Side-chain replacements in a nanobody against a DUF971 protein

The target is a DUF971 domain-containing protein from Paraburkholderia: MNSPRHIEVDQRARTLTLHWPDGATQRIAHRLLRQICPCSECKRHRLEGAEPVVPDDIAVLEIHPAGYGAQLRFSDGHERGIFPWAFLERLQAGDGHIDVRGEPKQ

The starting binder is a nanobody (VHH): EVQLVESGGGLVQPGGSLRLSCVGSGRTSGLAFTGWYRQAPGQEPEFLARIYIDGTINYADSVKGRFTISRDLAKSTVYLQMDYLKPEDTAVYYCNALSLIDHEDAWGQGTQVTVSS

The two are predicted to dock like this:
């Protein structure tokens, strides 16, 4: 399991910065994190076709690392999502970590 | 589940343009991102461009300035406009998305782009 060596929360810029062991730096907007929250409540809303209402000024207030990922607490009181490191890493553009050897059905 | 279908590939001369389309069906409102990769024979897959649910766009340095990703949310379609095509752009182009419902990647079957005189 690949996990960040260092994490920065910038509430003014509204970014979360992940520093990966290979030297890669990943920046994720707090608003994006809220829109993609993987908790069961957010998943249920997506299954129901509901659009999330995410304030433009949403901020990550707290981050609590937990082995395989991090729990994020947002300024709208949303705090039930645990973001796995693998999920966050998959959001990173421009890397070759996606294995397409077992390509989608031909 | 999300299904992705690419179209718009074909044979084009160097310097030409193509627009690829990726049409999604199923649960397309729950995608963290949709984007494009390509793979030439004997090469590793190459990331090209990605548009995230919040509208943020990232491009690979190798195609920045020549390729443009865009979307039409009403049609559940993501486009890749490719300009100033070179023989080195010859590859199978794949649409990819990450589902927020099942946390799995969805891939299209690919569309061939061949740039040759």

Residues are numbered sequentially along each chain, not by an antibody scheme. Every structure and outcome here is computed, and none comes from an assay.

The site is largely helical. Target L32, I36, F87 and L91 offer hydrophobic surface, bordered by Q35, L47 and the basic K43, R46 and R90, while a loop through Q92, A93 and G94 exposes backbone. The binder's CDR3 lies across target I36, R46, L47, F87 and R90, its CDR2 meets L32, Q35 and L91 to A93, and its framework covers the chain beyond. Each candidate is made from the working design, the best so far, and compared with it.

1. The S29N, I53F candidate is expected to bind far more weakly than the starting design. Binder S29 in CDR1 has no steady contact, whereas I53 in CDR2 rests against target Q35. The candidate cannot be placed reliably on the target, so there are no new contacts to read. The ring may crowd Q35, but this pair does not separate the two replacements.

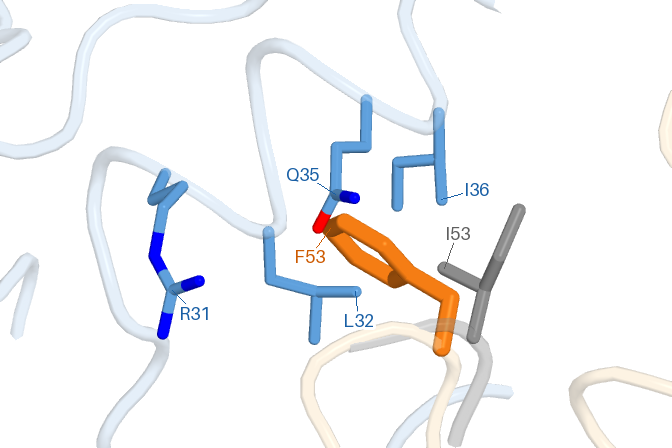
I53F laid onto the earlier pose near target L32, Q35 and I36, with the old side chain gray, the new one orange and target residues blue. These views use one predicted model apiece and draw its polar contacts as dashes; the text counts only contacts that most of the models share.

2. If I53T and L100Y are made, the binder is predicted to bind worse. In CDR3, binder Y100 keeps the leucine's packing on target I36, R46 and F87 and adds a hydrogen bond to R46. The smaller, more polar T53 only grazes target L32, Q35 and I36. Looser packing there may outweigh the new bond and some added contacts nearby, though the tyrosine could also be a burden.

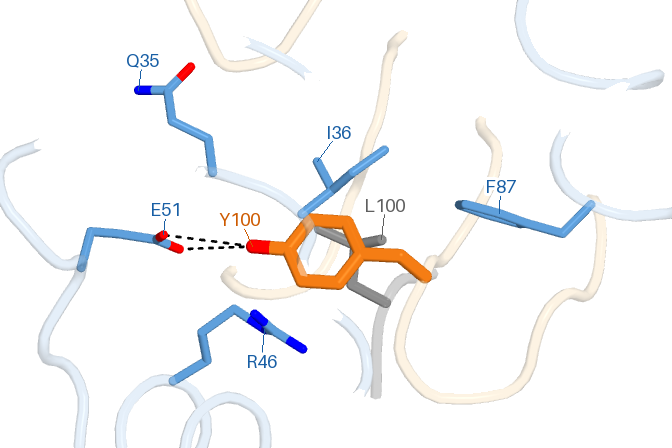
L100Y among target I36, R46 and F87.

3. Computationally, the binder carrying R50G and Y52E binds far less well, with no dependable pose. In the working design, these CDR2 residues hydrogen-bond to target backbone, R50 at L91 and Q92 and Y52 at L91, and Y52 also covers target L32 and L91. Glycine removes the arginine's donors and glutamate brings charge to a hydrophobic surface; either could be costly.

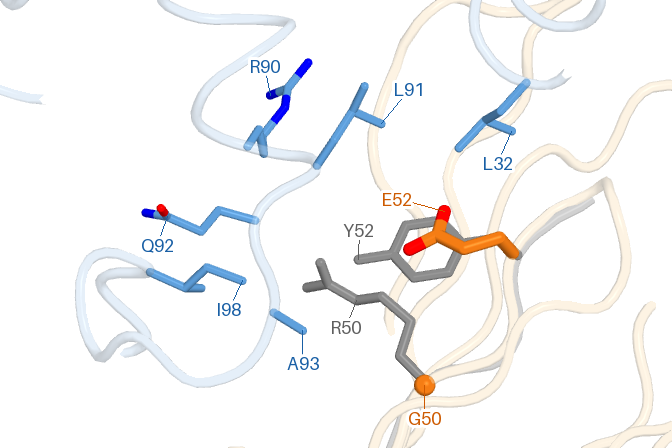
R50G and Y52E laid onto the earlier pose near target L32, L91 and Q92.

4. The L98F candidate is expected to bind on par with the working design, which stays in place. Leucine and phenylalanine at this CDR3 position both pack on target F87 and R90. Meanwhile binder Y52 stops packing on target L91, and I53 leaves Q35. The ring appears to fit, with no net benefit in this background.

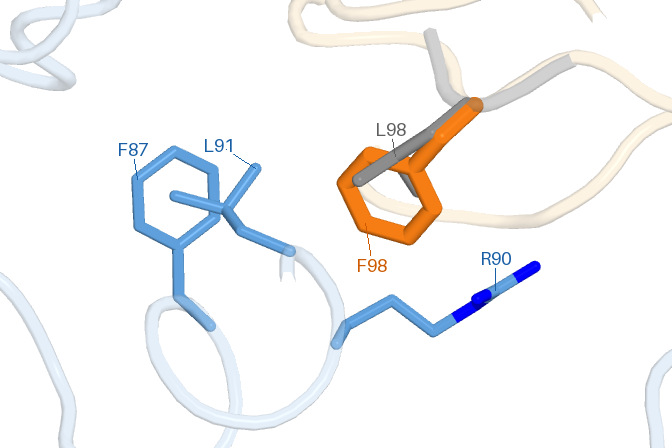
L98F beside target F87, R90 and L91.

5. If I53F is made alone, the binder is predicted to bind far worse. The isoleucine's contact with target Q35 gives way to a complex with no reliable arrangement. This replacement is therefore enough to account for candidate 1, and it suggests that the spot beside the Q35 helix suits isoleucine's shape better than a broad, rigid ring.

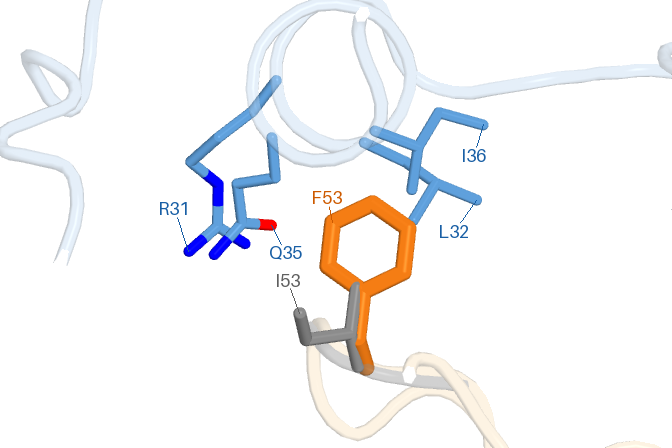
I53F laid onto the earlier pose beside target L32, Q35 and I36.

6. In the calculation, the binder carrying F33V, D54L and L100V binds far more poorly and finds no settled position. Valine shortens both binder F33 in CDR1, which covers target L91, and L100, which spans target I36, R46 and F87. Leucine removes the charge from binder D54 beside target L32. Lost hydrophobic reach is plausible, but no single replacement can be blamed.

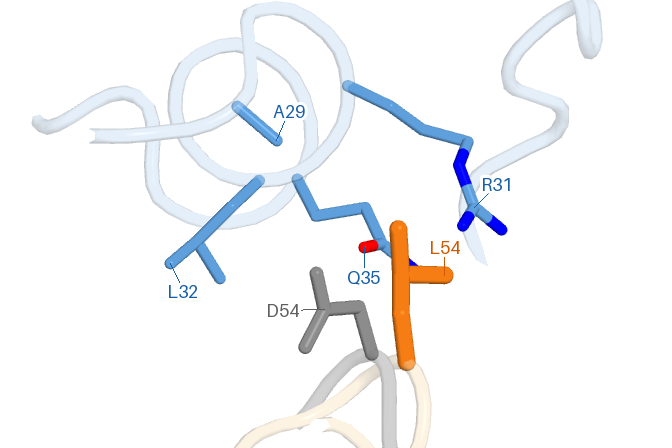
D54L laid onto the earlier pose near target R31, L32 and Q35.

7. The L100K, H103Y candidate is expected to show much weaker binding, and its pose is uncertain. Lysine brings positive charge to a binder position that packs on target I36 and F87 and the already positive R46, a likely mismatch. Binder H103 in CDR3 makes a backbone hydrogen bond to target R90; what tyrosine does there cannot be read.

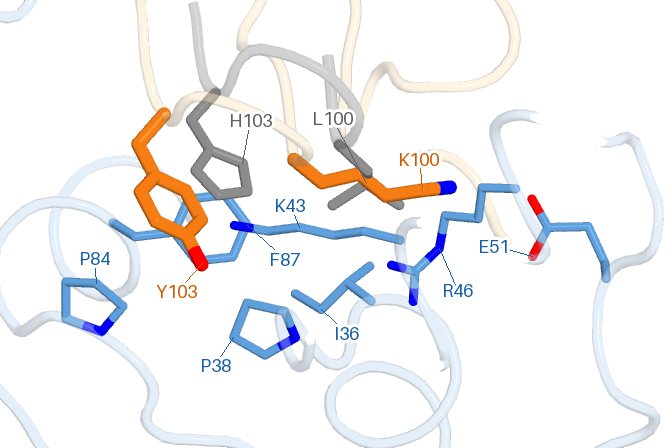
L100K and H103Y near target I36, K43, R46 and F87.

8. With F33P, L98V and L100I, the binder is predicted to bind far worse, without a trustworthy pose. The original residues together cover target I36, R46, F87, R90 and L91. All three replacements are nonpolar, but proline constrains the backbone, and valine and isoleucine branch close to it. Hydrophobicity alone seems insufficient without the matching shape.

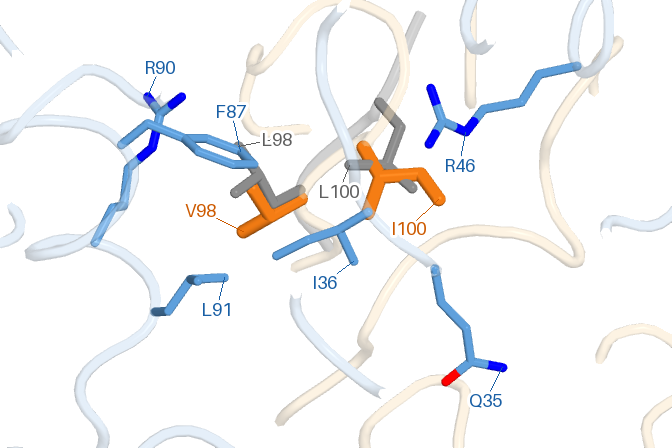
L98V and L100I laid onto the earlier pose near target I36, F87 and R90.

9. Computationally, the binder carrying A32G, Y52F and H103Y binds far less well and has no well-defined position. Binder A32 only brushes target I36 and L91, though glycine could loosen CDR1. Y52F removes the hydroxyl that probably bonds to target L91, and H103Y changes the residue bonded to target R90. Without new contacts, the cause remains open.

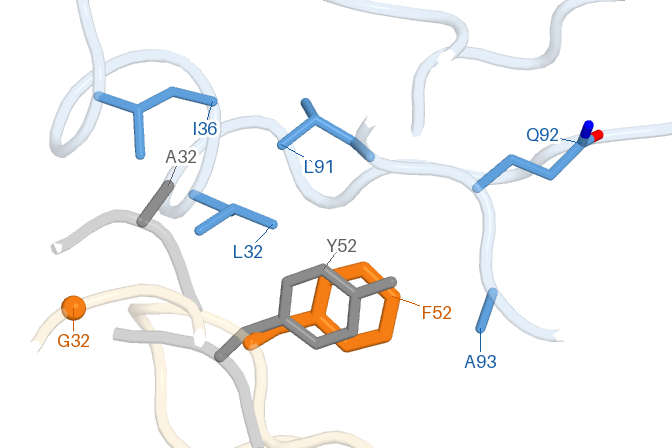
A32G and Y52F laid onto the earlier pose near target L32, I36 and L91.

10. The G30N, H103E candidate is expected to bind more strongly, and it becomes the working design. Binder E103 keeps the backbone hydrogen bond to target R90, packs on K43 and F87, and forms a salt bridge with K43. Binder N30, like the glycine, hardly reaches target R46. Binder R27 loses target L47, and I101 loses its backbone bond to K43. An acid facing this basic rim is the likelier source of the gain, although it is not tested alone.

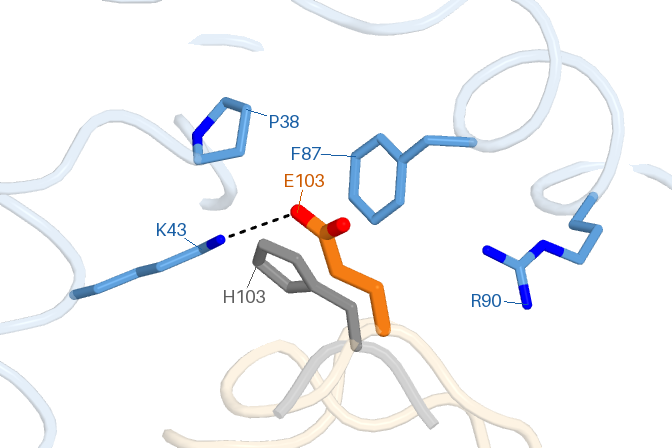
H103E among target K43, F87 and R90.

11. If I53F, I57T and S99D are made, the binder is predicted to bind far worse. This time the ring is placed, with binder F53 against target Q35 and I36, while binder positions 57 and 99 make no steady contact before or after. The contacts do not explain the loss, but it agrees with the result for I53F alone.

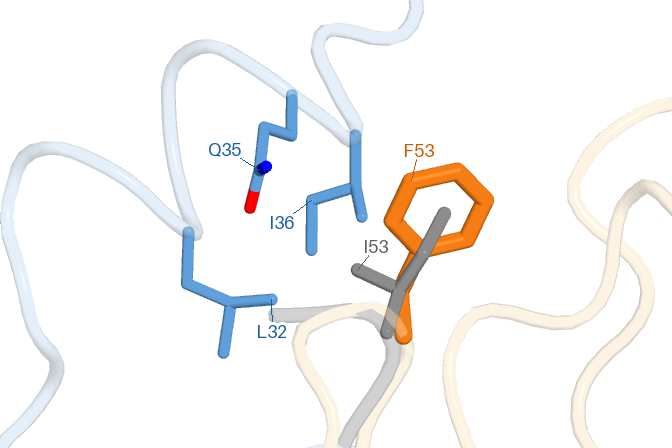
I53F against target L32, Q35 and I36.

12. In the calculation, the binder carrying Y52V binds better than the working design, and the replacement is kept. Binder V52 still touches target L32 but gives up the tyrosine's packing and hydrogen bond at L91. Binder R50 now bonds to the L91 backbone and packs on A93, as framework F47 also does. The compact, nonpolar side chain probably lets its neighbors settle against the target loop.

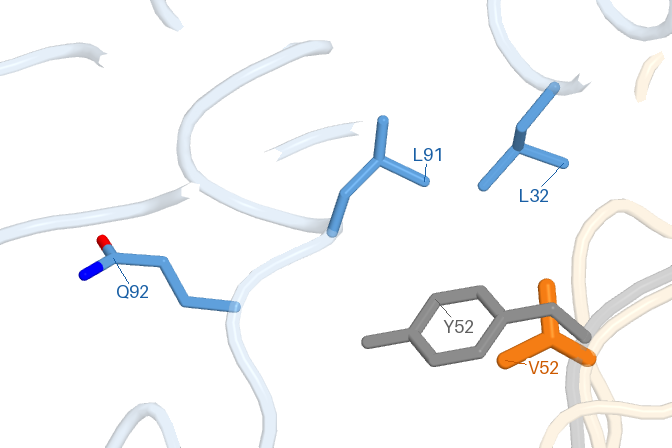
Y52V near target L32, L91 and Q92.

13. The I53L, L100M candidate is expected to show much weaker binding. Binder L53 still meets target Q35, but M100 holds only I36 and R46, losing F87. Binder R50 trades its bond to target L91 for one to Q92 and leaves A93, and binder F47 leaves G94. Unbranched methionine may fill the hydrophobic patch less well than leucine, though I53L could share the cost.

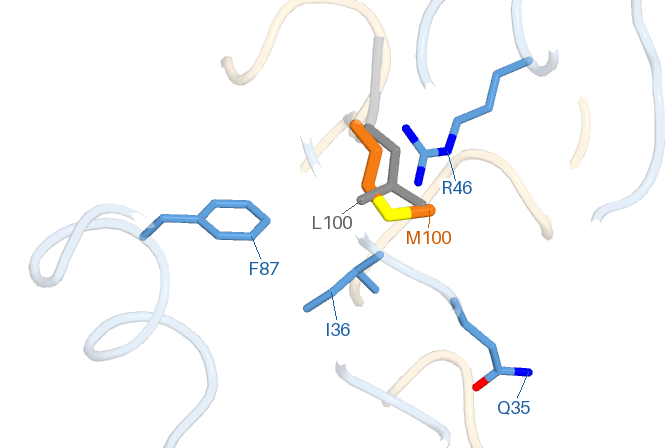
L100M near target I36, R46 and F87.

14. If L31Y, N58D and L98F are made, the binder is predicted to bind better, and all three are carried forward. Binder position 31 still has no steady contact, D58 in CDR2 packs on target A93 as asparagine does, and F98 stays on F87 and R90. The new hydrogen bonds come from the framework: binder Y37 to the backbone of target G94, and the backbone of binder F47 to target D95. The gain looks indirect and cannot be assigned; L98F alone is neutral in the starting design.

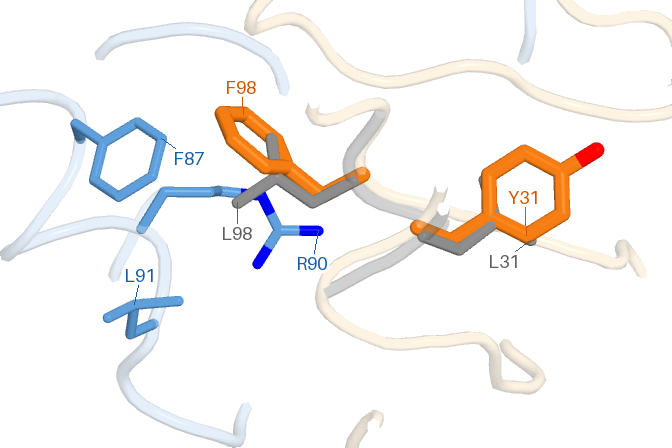
L98F and L31Y, shown with target F87, R90 and L91.

15. Computationally, the binder carrying D58W and I101V binds less well. In CDR3, binder V101 keeps the isoleucine's contacts with target R46 and L47. Binder W58 packs on target Q92 and A93 and bonds to the L91 backbone, while R50 shifts its bonding from L91 to R90 and Q92. Both framework bonds to target G94 and D95 disappear, so the bulky indole may gain its contacts at its neighbors' expense.

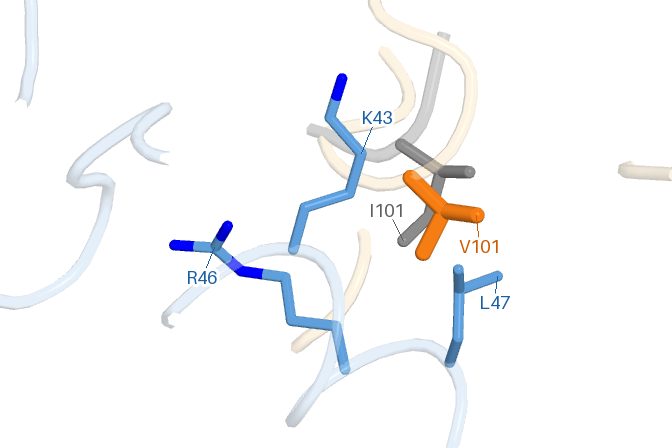
I101V beside target K43, R46 and L47.

16. The F33Y, I101L, D105L candidate is expected to bind far more weakly, in a shifted pose. Binder Y33 bonds to the target L91 backbone and packs on L91 and D95 instead of R90 and L91, while L101 keeps R46 and L47. In CDR3, binder L105 touches target G94 but cannot replace the aspartate's salt bridge with R90. Binder R27 and S29 also lose target G49 and E51, respectively. The missing charge pair is a plausible cause, though not an isolated one.

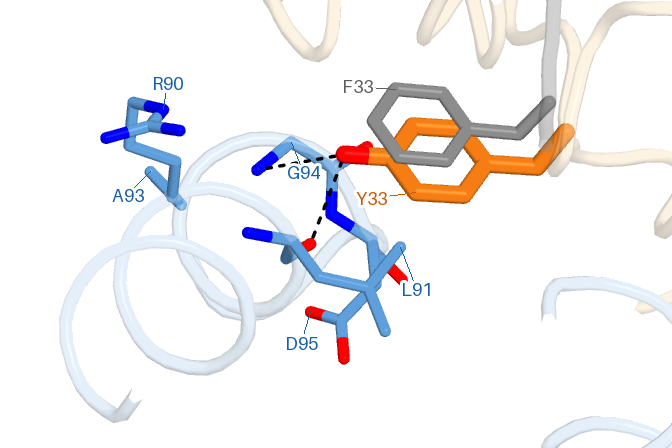
F33Y near target R90, L91 and D95.

17. With V52I, D58N and L100M, the binder is predicted to bind far worse. Binder I52 and N58 keep the contacts with target L32 and A93, but M100 again misses F87. The framework bonds to target G94 and D95 go too. Two different backgrounds now link methionine with losing F87, which strengthens the case for leucine without proving it.

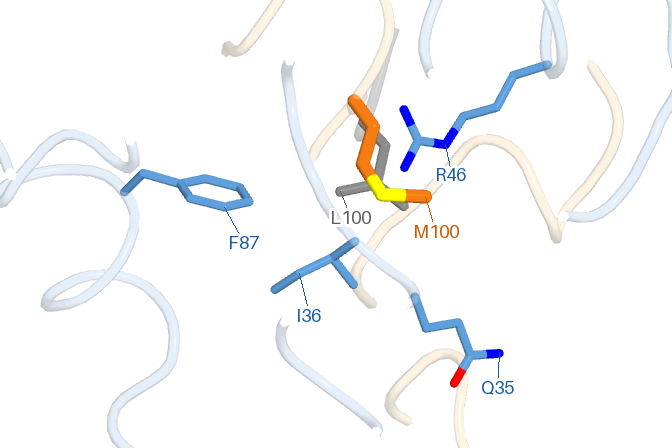
L100M beside target I36, R46 and F87.

18. In the calculation, the binder carrying S29Y, D54F and F98L binds far less well. Binder Y29 keeps the serine's hydrogen bond to target E51 and adds packing on E51 and P52. Binder F54 leaves target L32 for Q35 and P52, while L98 stays on F87 and R90. Binder I101 loses target R46, and the framework bonds to G94 and D95 vanish. The two new rings may pull the binder off its seat, although the return to leucine could contribute.

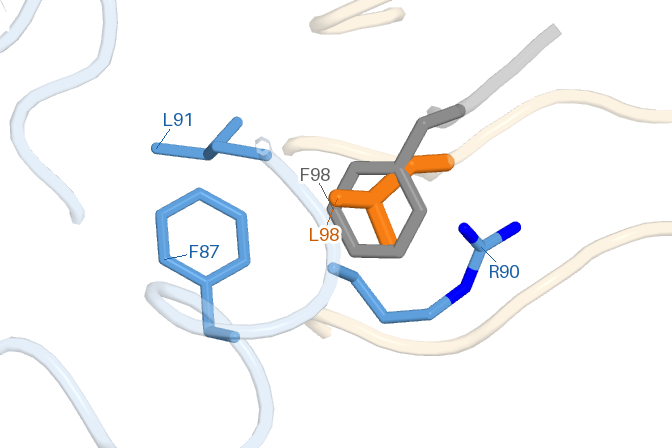
F98L beside target F87, R90 and L91.

The best design is candidate 14, which carries G30N, L31Y, Y52V, N58D, L98F and H103E. It has a confidently modelled interface and is predicted to bind far better than the start.

Its sequence is: EVQLVESGGGLVQPGGSLRLSCVGSGRTSNYAFTGWYRQAPGQEPEFLARIVIDGTIDYADSVKGRFTISRDLAKSTVYLQMDYLKPEDTAVYYCNAFSLIDEEDAWGQGTQVTVSS

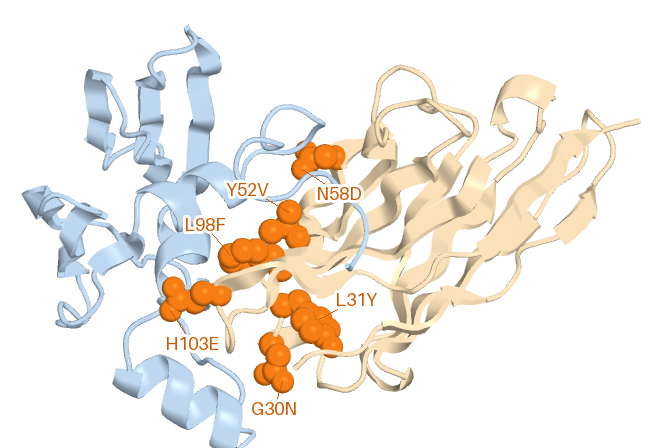
The final complex, with the target pale blue, the binder pale orange and side chains that differ from the start as orange spheres.

Against this target, the predictions favor a closely fitted hydrophobic center: binder L100 across target I36, R46 and F87, phenylalanine or perhaps leucine at binder 98 on F87 and R90, binder F33 on L91, and binder I101 on R46 and L47. Around it, they favor acids facing the basic rim, with binder E103 paired to target K43 and D105 to target R90. In CDR2 they favor compact side chains, V52 on target L32 and I53 on Q35, along with R50 bonding to the target L91 backbone. Binder D58 sits on target A93, and framework Y37 and F47 hold the adjoining G94 and D95.

The clearest thing to avoid is phenylalanine at binder 53. The predictions also disfavor, though only in combinations, departures from leucine at binder 100, large rings at 54 or 58, and removal of R50 or D105. Added local contacts are a poor guide when they come with the loss of target F87 or of the hydrogen bonds along the target loop.